Side-chain swaps in a minibinder against a Clostridium SWIM-type domain-containing protein

The target was a SWIM-type domain-containing protein from Clostridium.

Target sequence, possibly a single domain of the protein: MKYDDFPYYLKYNNEEIQCHVFRWDNTLRAKCKYKNTLVECTCSYRKYLKDMSIIETMIKRHLKTIDEKGEEFYQHYKLKELMEILKS

Starting binder sequence: MSKKEKLKKADIIEKNLKLAEKSKSPKNRAIYYARIINSFSKLYPSKEAQMVLGIVLTGLIDGDEDYEDLADLGGKFVKKNLKKILKVIKEVRQ

Modelled complex:
């Protein structure tokens, strides 16, 4: 069982987005604050080692959704998906 | 937590253990493991359970990733803790 964490900085629309990346075995979990929203994404550590851009690509997709649909829509979507998964 | 609520969580764990055993879908197995870990963590809290649950749920909701990795992570946790999970279910049902 291997753990690691590190800061990760991402440029998006002339902003520097401060993220924190946490590793647990073969998974990476990225946490970024964008505007007033916490963005969380996961990916494979092995895939990241082969192509480090997968974290950036994934995070930017979430940031674009926030820009296009708004923070309240994004947070409601996440809550709805969470409830659906844990619904028995 | 009431006994009625504890029994409901035990039923959720048992149902999703059966579903995970039968399923060939990595995405569905990750979902079933997340449900097991969520209910188990409320009956028997641990930092490891919360961390694994957070990673698997985040991957299911927001990740662009291989569901096999999520199912493997959840499955390893459940396998490692299976004796304790079954003991907790038995104790709740007494």
């Amino acid at each position: 069982m291997k753990y690691d964490d590190f800061p990760y900085y991402l440029k998006y629309n002339n902003e520097e987005i401060q993220c924190h990346v946490f590793r647990w075995d073969n998974t990476l979990r990225a946490k970024c604050k964008y505007k007033n929203t916490l963005v969380e994404c996961t990916c494979s550590y092995r895939k990241y080692l082969k192509d480090m851009s997968i974290i950036e690509t994934m995070i930017k997709r979430h940031l674009k959704t926030i820009d296009e649909k708004g923070e309240e829509f994004y947070q409601h979507y996440k809550l709805k998906e969470l409830m659906e998964i844990l619904k028995s | 937590m009431s006994k009625k609520e504890k029994l409901k969580k035990a039923d959720i764990i048992e149902k999703n253990l059966k579903l995970a055993e039968k399923s060939k879908s990595p995405k569905n197995r990750a979902i079933y493991y997340a449900r097991i870990i969520n209910s188990f963590s409320k009956l028997y809290p641990s930092k490891e359970a919360q961390m694994v649950l957070g990673i698997v749920l985040t991957g299911l909701i927001d990740g662009d990733e291989d569901y096999e990795d999520l199912a493997d992570l959840g499955g390893k946790f459940v396998k490692k803790n299976l004796k304790k999970i079954l003991k907790v279910i038995k104790e709740v049902r007494q």

Nothing was assayed, and all structures and effects on binding are a model's predictions.

The first round, L70V in helix 4, was predicted to make the binder bind the target better. L70 had no stable target contact, whereas V70 grazed target T27 and T42. In the preceding loop, binder D62 gained a backbone-to-backbone hydrogen bond with target T42, and binder D64 traded its salt bridge with target R61 for packing against C43 and a hydrogen bond to the backbone of S44. The shorter side chain may have let this loop settle against the target strand. The variant became the incumbent.

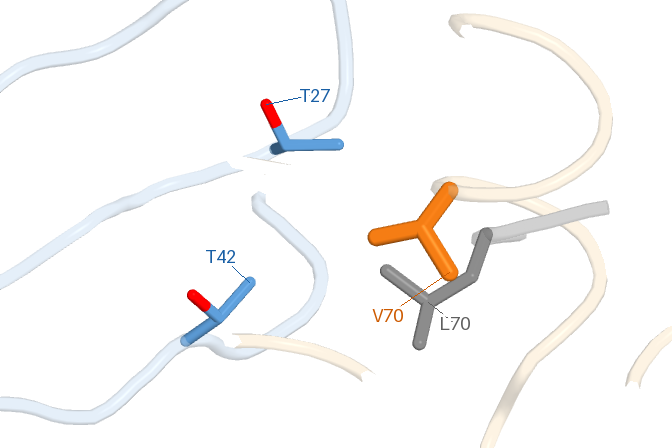
Binder L70V beside target T27 and T42, with the old side chain in gray, the new one in orange and target residues in blue. Here and below, any dashes link polar atoms that lie close in one sampled model; the discussion ignores those that don't recur across predictions.

Relative to the incumbent, E48Q in helix 3 left the predicted association essentially unaltered. Glutamate and glutamine both lay against target W24, suggesting that this contact did not depend on the charge. The swap was not kept.

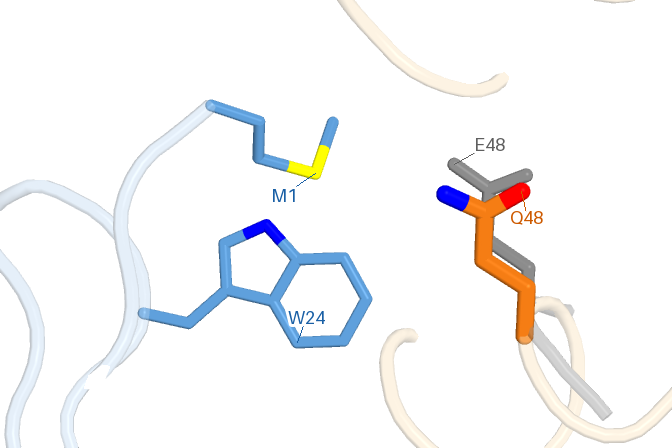
Binder E48Q with target M1 and W24.

For R35E in helix 2, the computed binding verdict was unfavorable. R35 had hydrogen-bonded to the backbone of target I85 and K87 and rested against L86. Glutamate kept the L86 and K87 contacts and bonded to target S88 instead of I85. Among other shifts, binder D62 and D64 lost their backbone bonds to target T42, so the cost may have arisen partly in the loop. The incumbent stood.

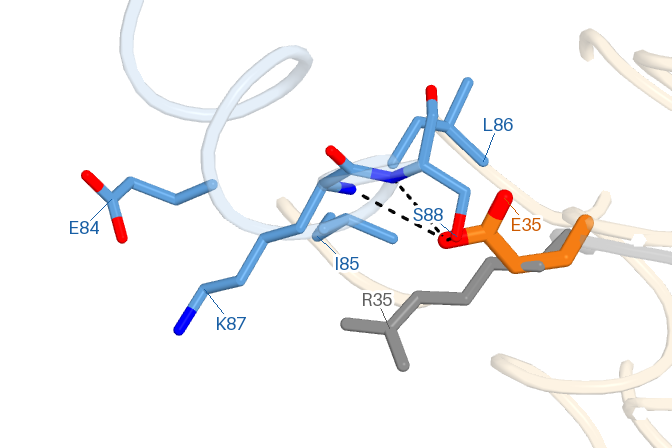
Binder R35E with target residues E84 through S88.

With the loop swap D66N, modelled binding got worse. The aspartate had formed salt bridges with target R46 and K47, while asparagine only brushed target S44. Because the two side chains are similar in shape, the loss of negative charge beside this basic patch was the likely cause. D66 was retained.

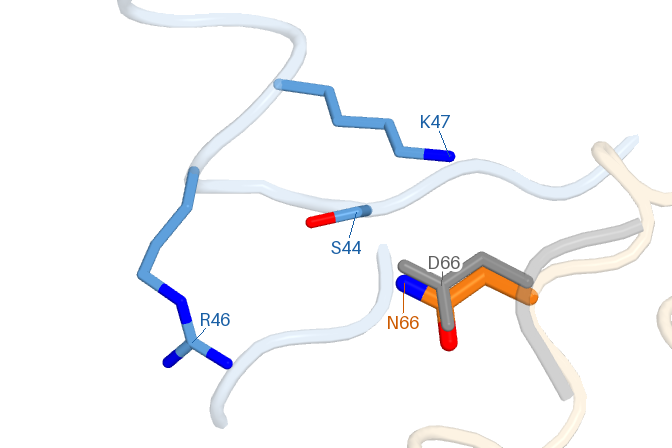
Binder D66N with target S44, R46 and K47.

R35Y in helix 2 was predicted to make the design bind far worse. Tyrosine preserved the bond to the backbone of target I85 and the packing against L86, but not the bond to K87. Binder I12 also lost contact with target S88, and binder T58 with target E40 and C41. The rigid ring may have displaced the binder enough to disturb packing elsewhere. The swap was discarded.

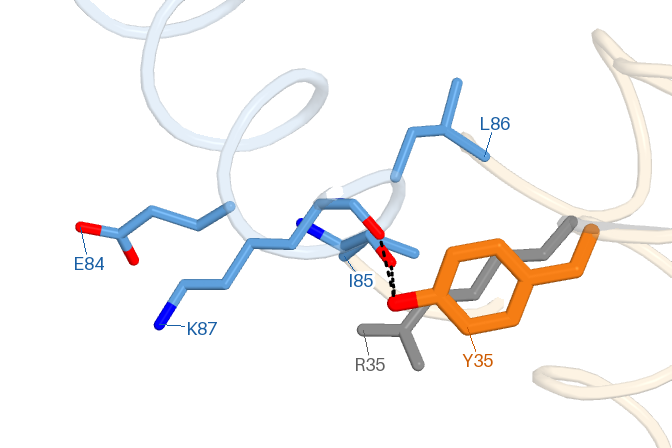
Binder R35Y with target E84, I85, L86 and K87.

Compared with the incumbent, the loop swap D62V weakened the predicted association. D62 had lain against target H62 and K78 and formed a salt bridge with the latter. Valine kept the H62 contact and the backbone bond to target T42, and added packing against E40 and C41, but no longer reached K78. Its new contacts apparently did not make up for that loss, and it was not adopted.

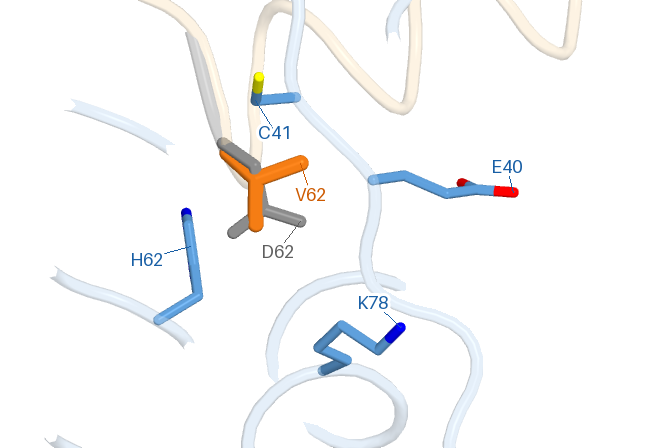
Binder D62V with target E40, C41, H62 and K78.

The computed verdict on T58K in helix 3 was strongly unfavorable. The threonine had hydrogen-bonded to target R29 and E40 while fitting against E40, C41 and T42. The lysine variant could not be placed reliably on the target, so its contacts were unknown. A long cationic side chain plausibly suited neither the space nor the nearby R29. The incumbent was unchanged.

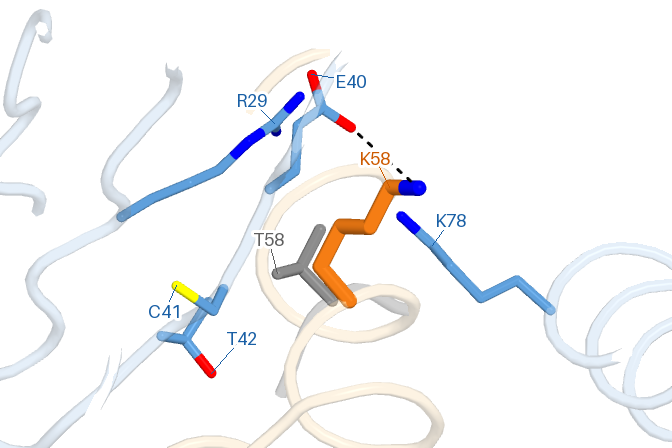
Binder T58K with target R29, E40, C41, T42 and K78.

When G59L was introduced in helix 3, predicted binding got much worse. The glycine had just grazed target T42. Leucine packed against that residue, but binder D62 and D64 both lost their backbone bonds to it, and binder T58 stopped packing against target E40. The added bulk probably held the loop away from the strand. Glycine stayed.

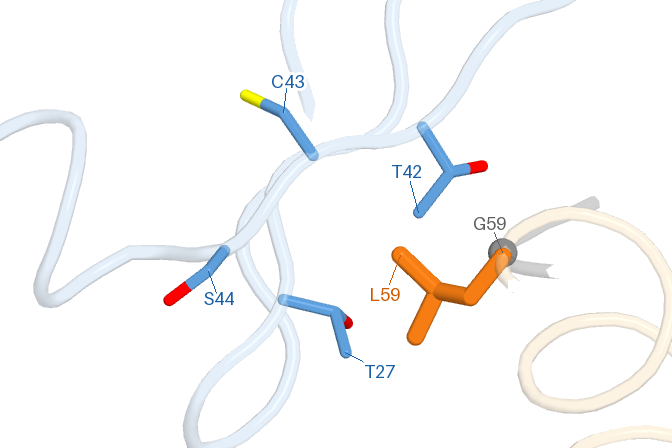
Binder G59L with target T27, T42, C43 and S44.

L73I in helix 4 was predicted to make little difference to binding. Both isomers rested against target W24, which seemed to accept either branching pattern. Small contact changes elsewhere brought no evident net benefit, and the incumbent kept leucine.

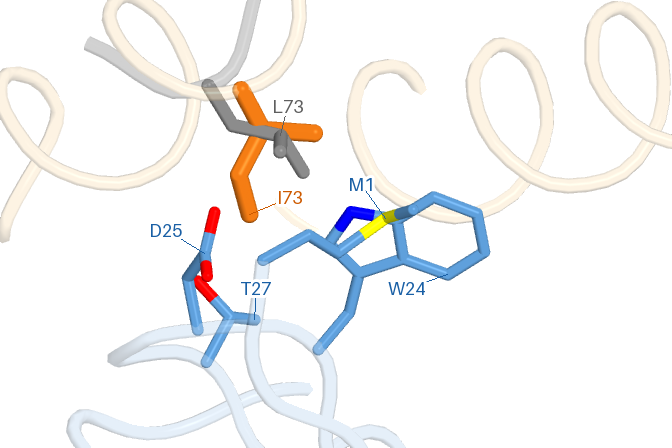
Binder L73I with target M1, W24, D25 and T27.

Relative to the incumbent, D62M in the loop did not appreciably alter the modelled association. Methionine gave up the salt bridge with target K78 but still lay against H62 and K78, held the backbone bond to T42, and reached target C41, Y74 and Y77. This broader packing may have offset the lost charge in a way the shorter valine could not. The swap was not carried forward.

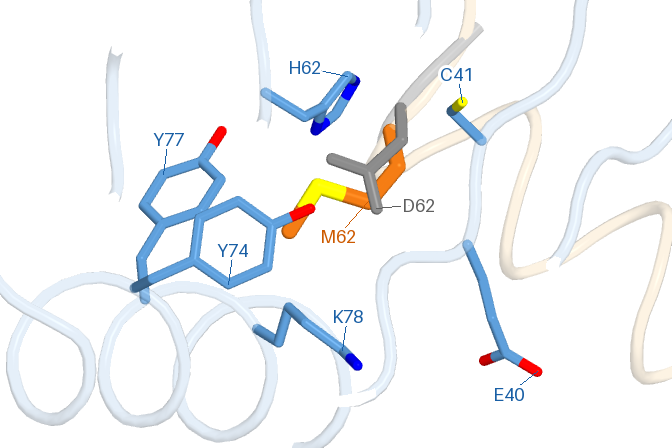
Binder D62M with target C41, H62, Y74, Y77 and K78.

For T58I in helix 3, the predicted effect on binding was unfavorable. Isoleucine matched threonine's packing against target E40, C41 and T42 but lacked the hydrogen bonds to R29 and E40. As both residues are beta-branched, the result pointed to a role for the hydroxyl group, the smaller size, or both. T58 remained.

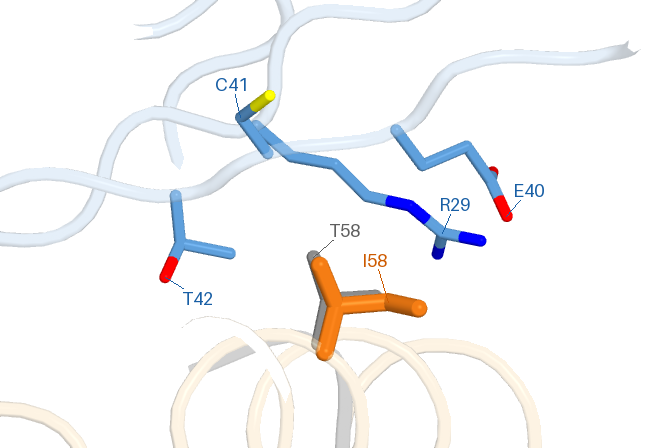
Binder T58I with target R29, E40, C41 and T42.

With M51E in helix 3, computed binding got better. Methionine had simply packed against target W24. Glutamate preserved that contact and added a salt bridge with target K2, while binder K76 gained another with target D25. Glutamate's methylene groups can lie against a ring while its carboxylate reaches a lysine, which probably suited this site. The variant, carrying L70V and M51E, became the incumbent.

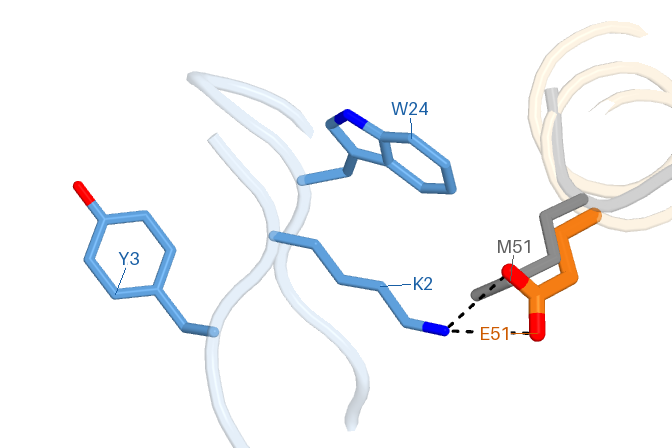
Binder M51E with target K2, Y3 and W24.

G54S, also in helix 3, was predicted to make the design bind worse. Glycine had made only glancing contact with target R29. Serine formed a hydrogen bond to that arginine, and binder T58 lost its own. The exchange may have been a poor one, or the added side chain may have crowded the site, but the contacts did not settle which. The swap was dropped.

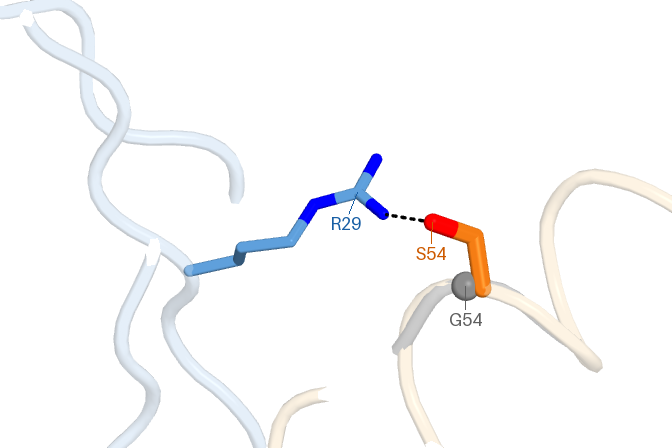
Binder G54S with target R29.

Against the incumbent, I55Y in helix 3 strengthened the predicted association. Tyrosine covered the same target residues as isoleucine, W24, T27 and R29, and binder L73 gained packing against target D25 and T27. Hydrogen bonds were lost from binder T58, G59 and D69 to target R29, T42 and S44, respectively. A broad ring may have fitted this face of the strands well enough to outweigh those losses, and the bond from T58 to R29 appeared dispensable here. I55Y joined L70V and M51E in the incumbent.

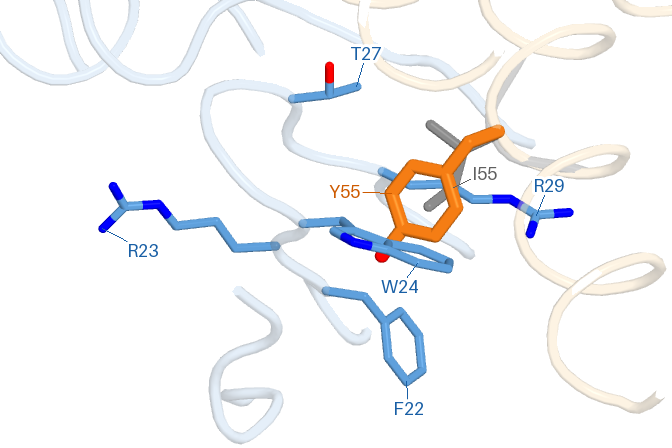
Binder I55Y with target F22, R23, W24, T27 and R29.

The computed binding verdict on K9L in helix 1 was neutral. Neither lysine nor leucine made a lasting contact with the target, consistent with a position outside the interface. The swap was not kept.

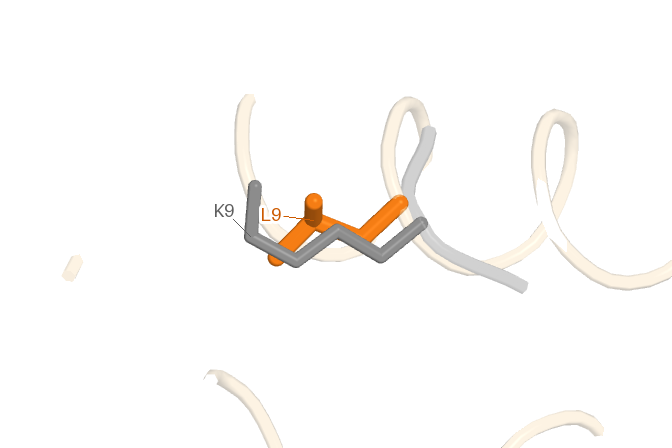
Binder K9L, with no target residue near enough to be drawn.

With L73Y in helix 4, modelled binding got far worse. Leucine had nestled against target W24, D25 and T27, whereas the tyrosine variant yielded no dependable bound arrangement. The ring may have been too large for a surface already shared with binder Y55, although no contacts were available to confirm this. The incumbent stood.

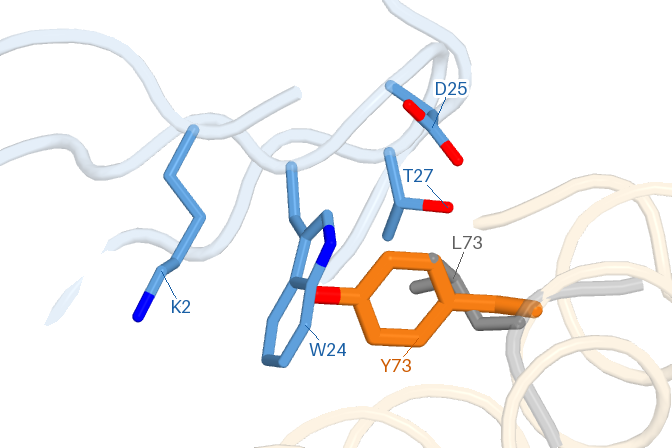
Binder L73Y, laid onto the earlier design's pose, with target K2, W24, D25 and T27.

L73T, at the same position, was predicted to make the design bind much worse. Threonine touched target W24 but lost leucine's contacts with D25 and T27. Binder Y55 also came away from target T27, and binder T58 lost its hydrogen bond to target E40. Together with the isoleucine and tyrosine variants, this suggested a need for an aliphatic side chain of about leucine's size. L73 was retained.

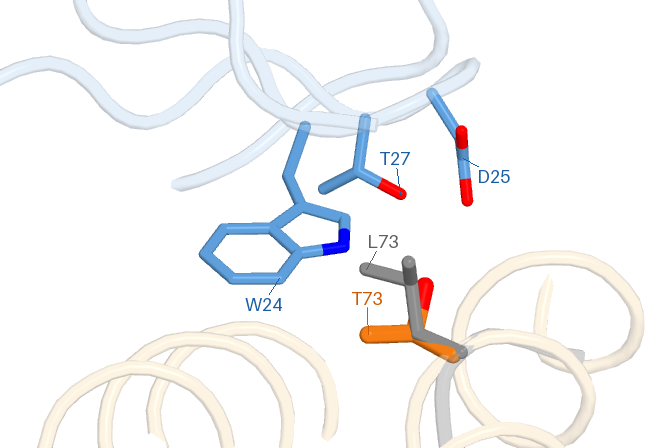
Binder L73T with target W24, D25 and T27.

Relative to the incumbent, R35L in helix 2 left the predicted association about the same. Leucine kept the packing against target L86 and lost the bond to the backbone of I85 and the contact with K87. It also removed a positive charge from beside that lysine, which may have compensated. Arginine thus seemed replaceable, and the earlier results may have reflected glutamate's charge and tyrosine's bulk, though those swaps were made on a different incumbent. R35 stayed.

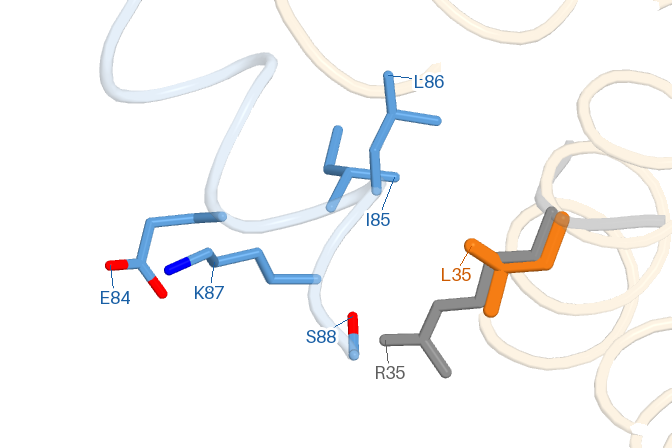
Binder R35L with target residues E84 through S88.

The best design overall carried L70V, M51E and I55Y. It was predicted to bind far better than the starting design, and its interface was modelled with confidence.

Final binder sequence: MSKKEKLKKADIIEKNLKLAEKSKSPKNRAIYYARIINSFSKLYPSKEAQEVLGYVLTGLIDGDEDYEDVADLGGKFVKKNLKKILKVIKEVRQ

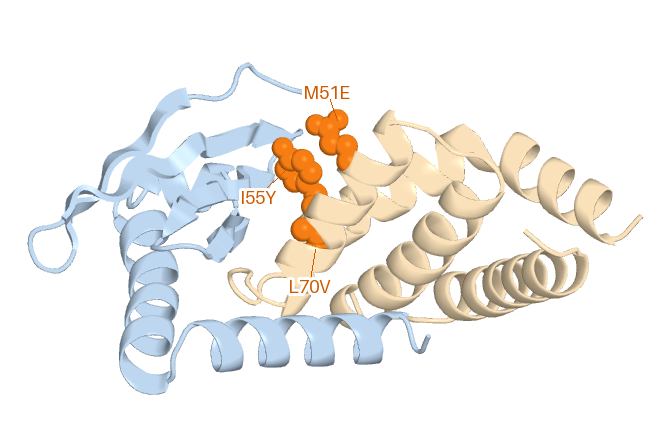
The whole final complex, with the target in pale blue, the binder in pale orange and the side chains that differ from the start as orange spheres.

Overall, the predictions favored a binder that covered the target surface around W24, T27 and R29, with tyrosine at binder position 55 and a medium aliphatic residue at 73, supported by E48 and V52. They favored complementary charges around this patch and along the loop, pairing binder E51 with target K2, binder K76 with target D25, binder D64 and D66 with target K47, and binder D69 with target R46. Along the target strand from E40 to S44, they preferred threonine at binder position 58, glycine at 59 and valine at 70, with the backbone of 62 and 64 bonded to target T42. Binder position 62 accepted aspartate or methionine, both of which reached target K78. Binder N38, L57, L60 and I61, which were never varied, packed against the target helix bearing L82, I85 and L86, as did either arginine or leucine at 35. The predictions disfavored enlarging the binder's glycines at 54 and 59, placing lysine or isoleucine at 58 or valine at 62, neutralizing 66, and introducing glutamate or tyrosine at 35 or tyrosine or threonine at 73.